# An antibody Fv against Fe2+ transport system protein A

The starting design is an antibody Fv that sits across the strands of Fe2+ transport system protein A from Gammaproteobacteria, with both of its chains in contact. All structures here are computed, and changes in binding are judged by how a structure predictor rates the interface, without any lab measurement.

Target: MSTFEHKPFPLALAQESERVKVHLLRGGKSLEMRLTSLGLNVGCELIVLHRKGADLVVIRADSRLALGAGMAQKIMVVREGAAASRH

Starting design: VH: QVQLVESGPGRVKPSQTLSLTCTVSGDFIEKRLVEWNWIRQPAGKELEWIGRILQPITSSYNPSLKSRVTISVDRSKNEFSLTLNSVTAADTAVYFCGRDEKYSFIAYWGQGTLVTVSS VL: AIQMTQSPSTLSASVGDRVTITCRASQDVSFLLAWYQQKPGKAPKLLIYDKDSLNSGVPTRFSGSGSGTEFTLTISSLQPDDFASYYCQQIAFGTTFGRGTKVEIK

Structure prediction before any mutation:
Amino acid sequence: MSTFEHKPFPLALAQESERVKVHLLRGGKSLEMRLTSLGLNVGCELIVLHRKGADLVVIRADSRLALGAGMAQKIMVVREGAAASRH
Amino acid sequence: QVQLVESGPGRVKPSQTLSLTCTVSGDFIEKRLVEWNWIRQPAGKELEWIGRILQPITSSYNPSLKSRVTISVDRSKNEFSLTLNSVTAADTAVYFCGRDEKYSFIAYWGQGTLVTVSS
Amino acid sequence: AIQMTQSPSTLSASVGDRVTITCRASQDVSFLLAWYQQKPGKAPKLLIYDKDSLNSGVPTRFSGSGSGTEFTLTISSLQPDDFASYYCQQIAFGTTFGRGTKVEIK
């Protein structure tokens, strides 16, 4: 659908203001269930807001989530044309 | 350099609709990743968040007010507005508009406008 | 809905005192908490964001600490300009302000 699909990468490496989509959750079933309970399902869209130390803040729909580096490394995402204007 | 100024009637009769406008200068209302907020404060009481709008797509409202409140944008005037239906004396407050910075906390506030609900 | 409990509601202090104000959230809000100062007739002013980051132009005598459900604003040496009301705010789950702490001259 998009002209060009980006390779998946860890959410921990995403840039501020970047819009990404969750592609894959790495880790055991317990971690996957925990991330799912936080609304981090495959296919969900996130916007990366900022970092505080090793923690990453994202916004998903109506909620802000602070994710530690360990969790952010285990959430594989793909870029969605985040910088482009969408009027 | 971003500035916000509230405007609207100082007085509204009970059961009528309160309408306020926030005029934005020093930035564009349709800027991505910025949330535009309304907050109110009754005299001598706590700050109460009313709601916010993320252009172009999403409103979020305080559940206690959600049935009566709408926040809207006028891009041509670089303004956003608050509509609060069916007001009572309990809606008497100073009303502030506010802007987040980088989806953080409210860094820019208007000076506030007093709205009194009375007969 | 998240409840924010702020204590004390009123605090009397003298210039030079160390002042501590506490904010407790009913749920874990991580570091997504801010502190505001408000003087009568004025809009709030953002002091601390993300629990302990000092906003631009705010004096270093202000500091924040805590995490999760318990947060503290400290004024290390109270100045005349610091007599005001102080509010915490969480943004993890919607937006909720604390009820405020009024810091008054003793």
């Amino acid at each position: 659908m998009s002209t060009f699909e980006h390779k998946p990468f860890p959410l921990a490496l995403a840039q501020e203001s970047e819009r990404v989509k969750v592609h894959l959750l790495r880790g055991g079933k317990s971690l996957e269930m925990r991330l799912t309970s936080l609304g981090l399902n495959v296919g969900c869209e996130l916007i990366v807001l900022h970092r505080k130390g090793a923690d990453l803040v994202v916004i998903r729909a109506d909620s802000r989530l602070a994710l530690g580096a360990g969790m952010a490394q285990k959430i594989m995402v793909v870029r969605e044309g985040a910088a482009a204007s969408r009027h | 350099q971003v500035q916000l100024v509230e405007s609207g009637p100082g007085r509204v009769k009970p059961s009528q609709t309160l309408s306020l406008t926030c005029t934005v200068s020093g930035d564009f209302i349709e800027k991505r990743l910025v949330e535009w907020n309304w907050i109110r404060q009754p005299a001598g009481k706590e700050l109460e968040w009313i709601g916010r709008i993320l252009q172009p797509i999403t409103s979020s409202y305080n559940p206690s007010l959600k049935s009566r409140v709408t926040i809207s944008v006028d891009r041509s005037k670089n303004e956003f507005s608050l509509t609060l239906n069916s007001v009572t004396a309990a809606d008497t407050a100073v009303y502030f508009c506010g802007r987040d910075e980088k989806y953080s906390f409210i860094a820019y506030w208007g000076q506030g406008t007093l709205v009194t609900v009375s007969s | 809905a998240i409840q924010m409990t702020q204590s004390p509601s009123t605090l009397s202090a003298s210039v030079g005192d160390r002042v501590t104000i506490t904010c407790r959230a009913s749920q874990d809000v991580s570091f997504l908490l801010a502190w505001y100062q408000q003087k009568p007739g004025k809009a709030p002013k953002l002091l601390i964001y993300d629990k302990d980051s000092l906003n631009s132009g705010v004096p270093t005598r202000f500091s924040g600490s805590g995490s999760g459900t318990e947060f503290t604003l400290t004024i290390s040496s109270l100045q005349p300009d610091d007599f005001a009301s102080y509010y915490c705010q969480q943004i993890a789950f919607g937006t909720t302000f604390g009820r405020g702490t009024k810091v008054e001259i003793k």

Binder residues carry H: (heavy) or L: (light), and target residues have no prefix. Numbering runs sequentially along each chain and follows no antibody scheme.

Target R64 forms a salt bridge with H:E35 and hydrogen bonds with the backbone of L:I91 and L:A92, but also lies near the like charge of H:R52. Target K52 meets CDR-L2, where L:D52 supplies a salt bridge and L:D50 and L:S53 add hydrogen bonds. L:F31 and L:L32 cover V57, H:L33 rests on S17 and I47, and H:Y103 lies against L49.

## 1. H:K102H

The replacement H:K102H in CDR-H3 scores below the starting design. The lysine only grazes E16 and H50, yet the histidine candidate cannot be placed reliably on the target. Losing a positive charge near E16 may matter, although such faint contacts explain little. The start remains the working design.

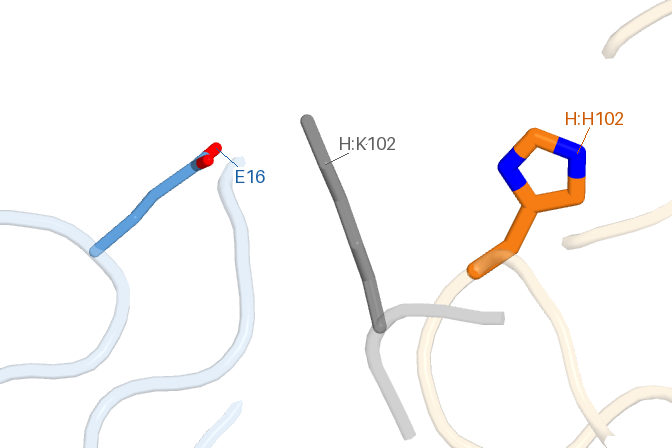
H:K102H laid onto the earlier pose near E16, with the old side chain gray, the new one orange and the target blue. Each close-up shows one of several predicted models, with close polar atoms joined by dashes; the text follows the consensus of the predictions, so the two can differ.

## 2. H:R52Y + L:L32M

Together, H:R52Y + L:L32M are predicted to be very harmful and are dropped. Tyrosine removes the CDR-H2 positive charge beside R64, while flexible methionine replaces the CDR-L1 leucine that lies against V57 and R64. Disturbed packing could outweigh any relief from repulsion, but no dependable pose emerges and neither replacement is isolated.

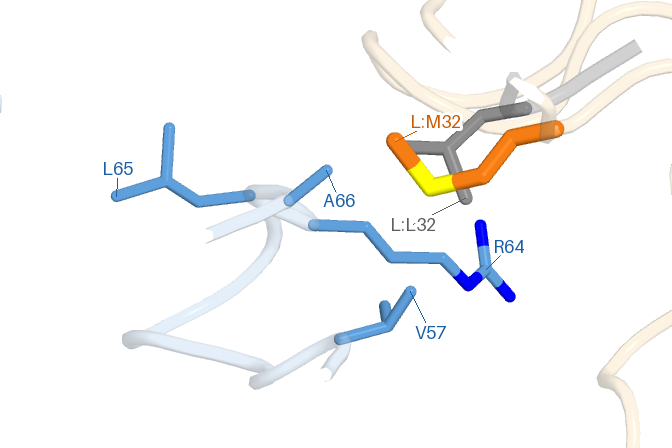
L:L32M with target V57, R64, L65 and A66.

## 3. H:E35W

H:E35W underperforms in silico and is not kept. The CDR-H1 glutamate pairs with the charge of R64, which a bulky, neutral tryptophan cannot do. Loss of that salt bridge is a likely cause, though the candidate's placement is uncertain.

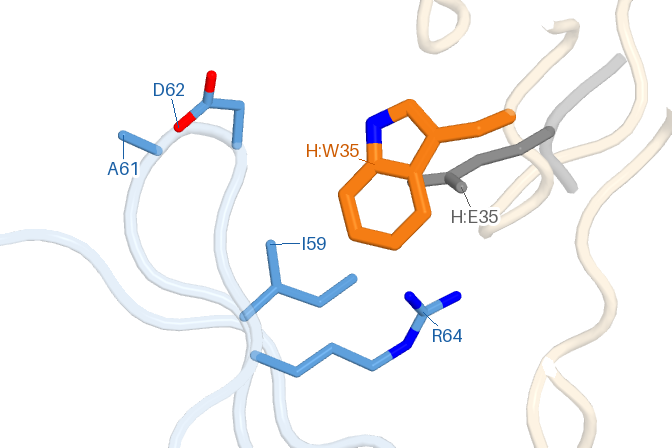
H:E35W with target I59, A61, D62 and R64.

## 4. L:T95Y

With L:T95Y, the candidate scores above the working design and takes its place. The CDR-L3 threonine has no consistent contact with the target, whereas tyrosine hydrogen bonds to R64. The longer side chain appears to carry a hydroxyl across a gap that threonine cannot span.

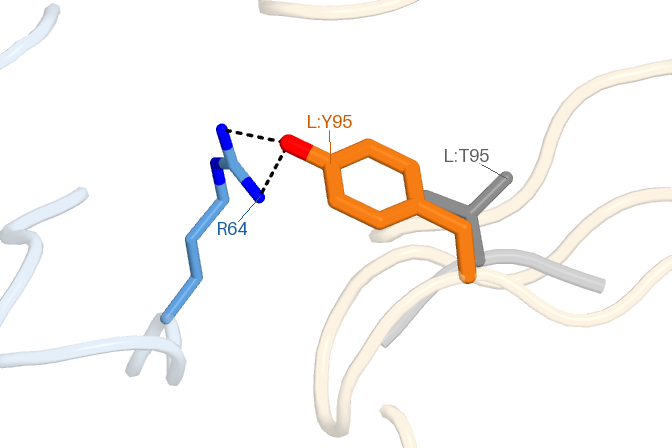
L:T95Y with target R64.

## 5. H:L33Q + L:S30G

The pair H:L33Q + L:S30G is far inferior by the score and is discarded. In CDR-H1, polar glutamine replaces the leucine resting on S17 and I47. In CDR-L1, glycine replaces a serine that just brushes A66. The resulting pose is unreliable, so weaker hydrophobic packing and a looser loop are only possible explanations.

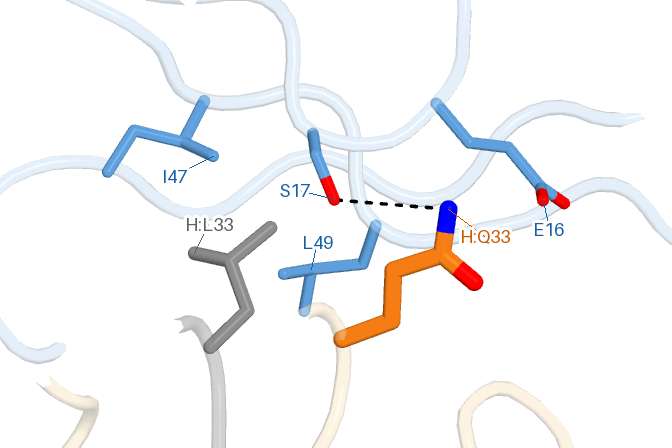
H:L33Q with target E16, S17, I47 and L49.

## 6. L:I91L

L:I91L is predicted to be helpful and joins the working design. This CDR-L3 position still lies against R64, and its hydrogen bond to that residue now runs backbone to backbone.

The Fv also shifts. H:R52 leaves the like charge of R64 and bonds to the backbone of A61, while H:L54 settles on I47 and I59. H:S104 and L:A92 lose hydrogen bonds to R64. Moving the side chain's branch point may allow a better seating, with much of the benefit arising in CDR-H2.

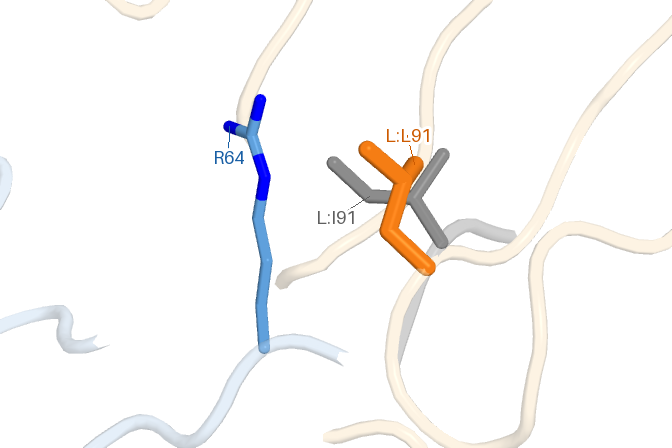
L:I91L with target R64.

## 7. H:R52Y + L:L32W

H:R52Y + L:L32W scores far below the working design, which stands. The arginine being replaced now bonds to the A61 backbone, and the leucine fits among V57, R64, L65 and A66, where tryptophan may be too large. No trustworthy pose is found. Both candidates containing H:R52Y fare badly, but both also change L:L32, so the cause stays unresolved.

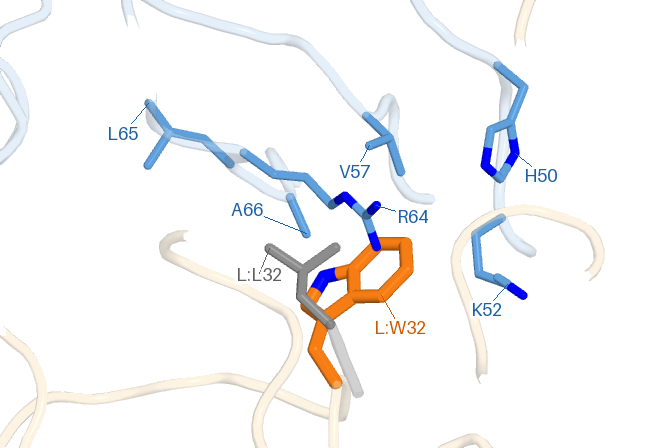
L:L32W with target H50, K52, V57, R64, L65 and A66.

## 8. L:A92N

The candidate carrying L:A92N underperforms severely in silico and is set aside. Alanine at this CDR-L3 position bonds through its backbone to S63, whereas asparagine only skims R64 and A66.

The pose moves: H:R52 gives up A61 and returns beside R64, and H:L54 lifts off I47 and I59. New contacts of H:T58 with D62 and H:K102 with H50 do not compensate. A small side chain here seems to preserve the favorable seating.

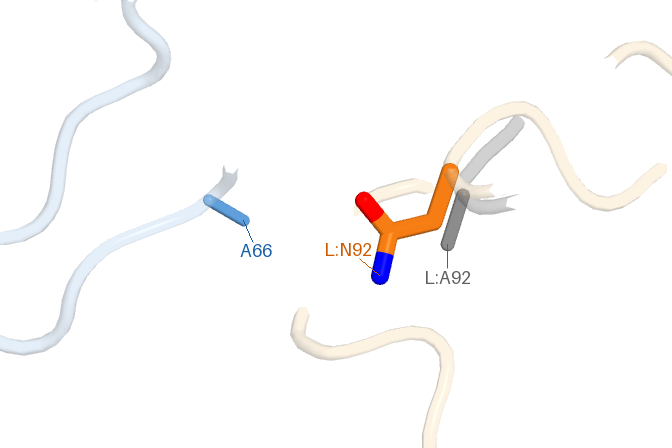
L:A92N near target A66, with the old binder laid onto the new pose.

## 9. L:F31W

L:F31W is predicted to be strongly harmful, so phenylalanine stays. Either ring at this CDR-L1 position covers K52, D55, V57 and A66, and tryptophan adds a hydrogen bond to D55. Elsewhere H:L33 gains L49, but H:R52 loses its bond to A61, H:L54 leaves I47 and H:I57 leaves R19. The larger ring may gain its local bond at the expense of the heavy chain's fit.

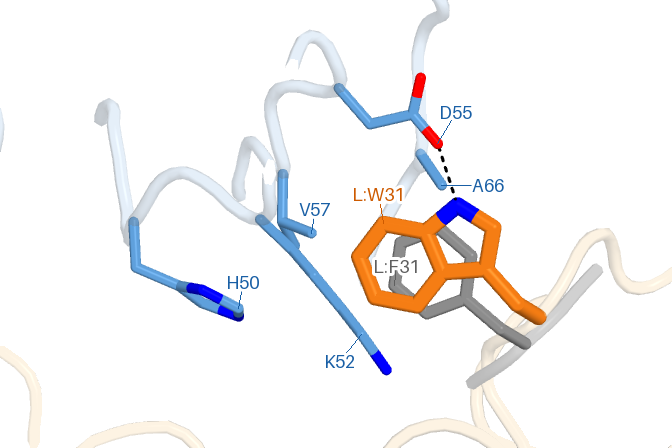
L:F31W with target H50, K52, D55, V57 and A66.

## 10. H:Y103S + L:F93R

The combination H:Y103S + L:F93R outperforms the working design in silico, and both replacements are carried forward. The CDR-H3 tyrosine lies on L49 and H50 and has a backbone hydrogen bond to R64, while serine scarcely reaches H50. In CDR-L3, arginine rests against S63, which phenylalanine only grazes.

L:A92 regains its backbone pairing with R64 as L:L91 loses its own, and the bonds from L:A92 to S63 and H:S60 to D62 disappear. These exchanges do not clearly explain the gain, and neither replacement can be credited alone.

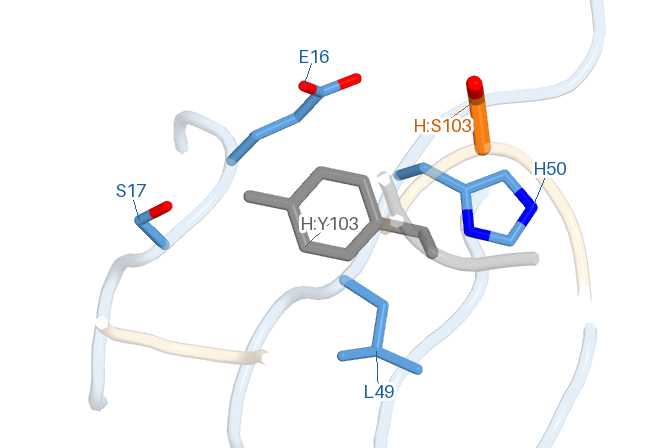
H:Y103S with target E16, S17, L49 and H50.

## 11. H:S60K

By the score, H:S60K is far inferior, and it is not adopted. The CDR-H2 serine sits against D62. Lysine keeps that contact and bonds to the D62 backbone, without forming a salt bridge. Around R64, H:F105 and L:L91 lose their packing while L:Y95 gains packing and a hydrogen bond. H:S104 also bonds to H50. This mixed picture does not account for so large a drop.

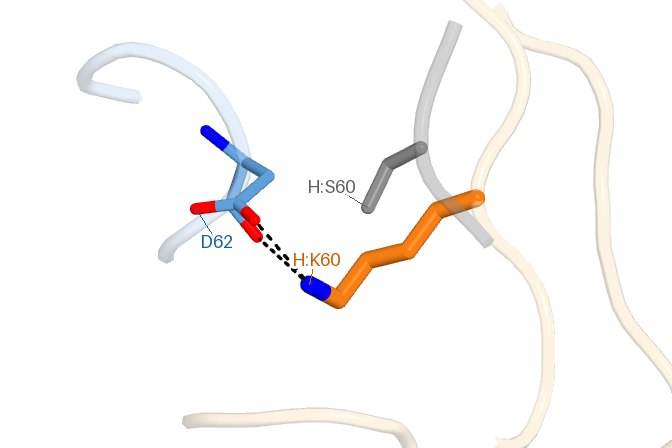
H:S60K with target D62.

## 12. H:F105K + L:S53D

H:F105K + L:S53D is superior by the score and becomes the working design. In CDR-L2, aspartate turns a hydrogen bond with K52 into a salt bridge. In CDR-H3, the phenylalanine against R64 gives way to a lysine with no lasting target contact.

Hydrogen bonds appear from H:R32 to the S17 backbone, from the H:S103 backbone to R64, and between H:S104 and H50. R64 loses its salt bridge with H:D100 and its packing with L:L91, and L:D50 releases H50. Better charge pairing at K52 is a plausible benefit, but it is not tested separately.

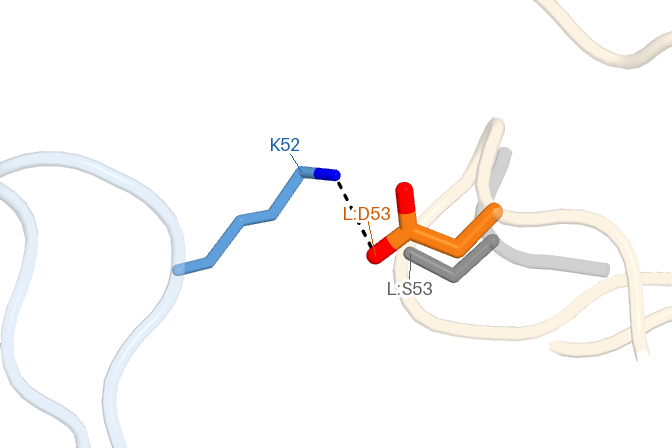
L:S53D with target K52.

## 13. H:S104T

H:S104T is predicted to be harmful, and the serine is retained. From CDR-H3, serine hydrogen bonds to H50 and R64 and nestles against the arginine. Threonine merely leans on H50, which bonds to L:D50 instead. Its extra methyl group probably keeps the hydroxyl from taking the same position.

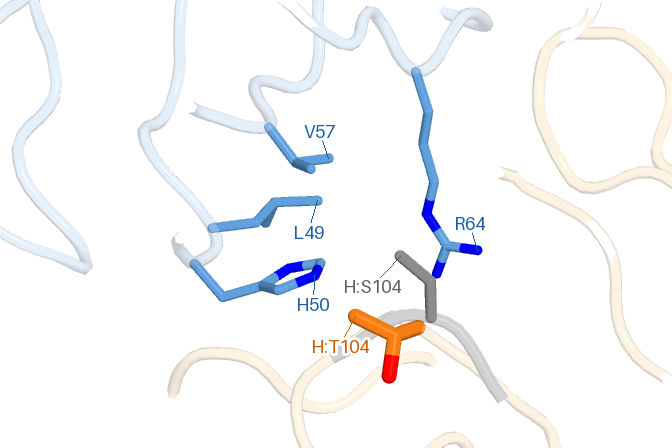
H:S104T with target L49, H50, V57 and R64.

## 14. H:T58N

The replacement H:T58N is predicted to be harmless, scoring about level with the working design, which is left unchanged. The CDR-H2 threonine hardly meets A61, whereas asparagine bonds to its backbone. H:K102 also gains a salt bridge with E16 and a hydrogen bond to S17. These polar contacts may only repay the cost of displacing water.

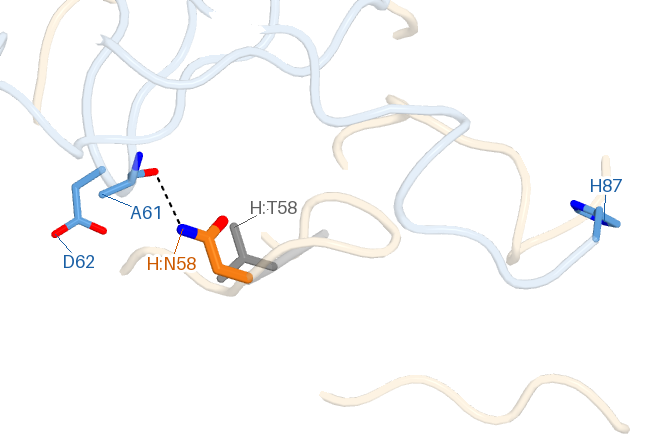
H:T58N with target A61, D62 and H87.

## 15. L:D53E

L:D53E scores below the working design and is left out. Both acids form a salt bridge with K52, but with glutamate L:D50 loses its backbone bond to that lysine. H50 also changes partners, from H:S104 to L:D50 and the H:K102 backbone. Since the charge is the same, the added length presumably unsettles the neighboring bonds.

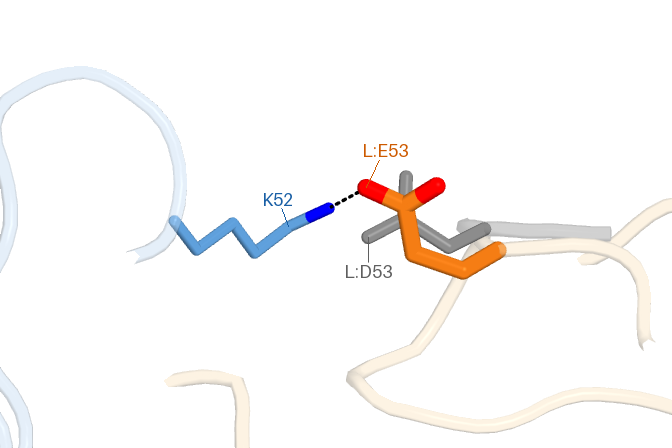
L:D53E with target K52.

## The final design and what the target wants

The best design is candidate 12, which scores far above the start and has a confidently predicted interface. It carries H:Y103S + H:F105K + L:S53D + L:I91L + L:F93R + L:T95Y.

Final design: VH: QVQLVESGPGRVKPSQTLSLTCTVSGDFIEKRLVEWNWIRQPAGKELEWIGRILQPITSSYNPSLKSRVTISVDRSKNEFSLTLNSVTAADTAVYFCGRDEKSSKIAYWGQGTLVTVSS VL: AIQMTQSPSTLSASVGDRVTITCRASQDVSFLLAWYQQKPGKAPKLLIYDKDDLNSGVPTRFSGSGSGTEFTLTISSLQPDDFASYYCQQLARGYTFGRGTKVEIK

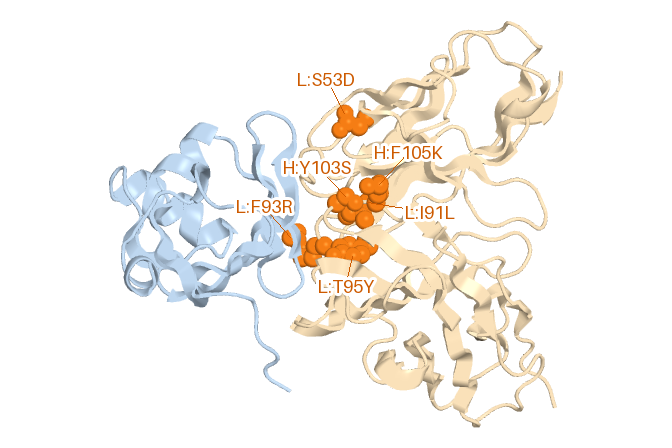
The final complex, with the target pale blue, the binder pale orange and side chains that differ from the start as orange spheres.

The predictions favor a binder organized around target R64 and K52. R64 is best served by an acid at H:35, a tyrosine at L:95, a small serine at H:104 that also reaches H50, and backbone bonds from H:S103 and L:A92. K52 suits an acidic CDR-L2, with salt bridges from L:D52 and L:D53 and a backbone bond from L:D50.

The nonpolar strand surface favors moderately sized hydrophobic side chains: L:F31 and L:L32 over V57, and H:L33, H:L54 and H:I57 across I47, L49 and I59. Leucine at L:91 and alanine at L:92 appear to help seat the Fv.

The predictions argue against replacing the acid at H:35 with tryptophan or the lysine at H:102 with histidine, and against the larger side chains tried at L:31, L:92, H:60 and H:104. Even glutamate for aspartate at L:53 is disfavored. An added hydrogen bond is no assurance of better predicted binding, so each replacement is best judged by how both chains sit afterwards.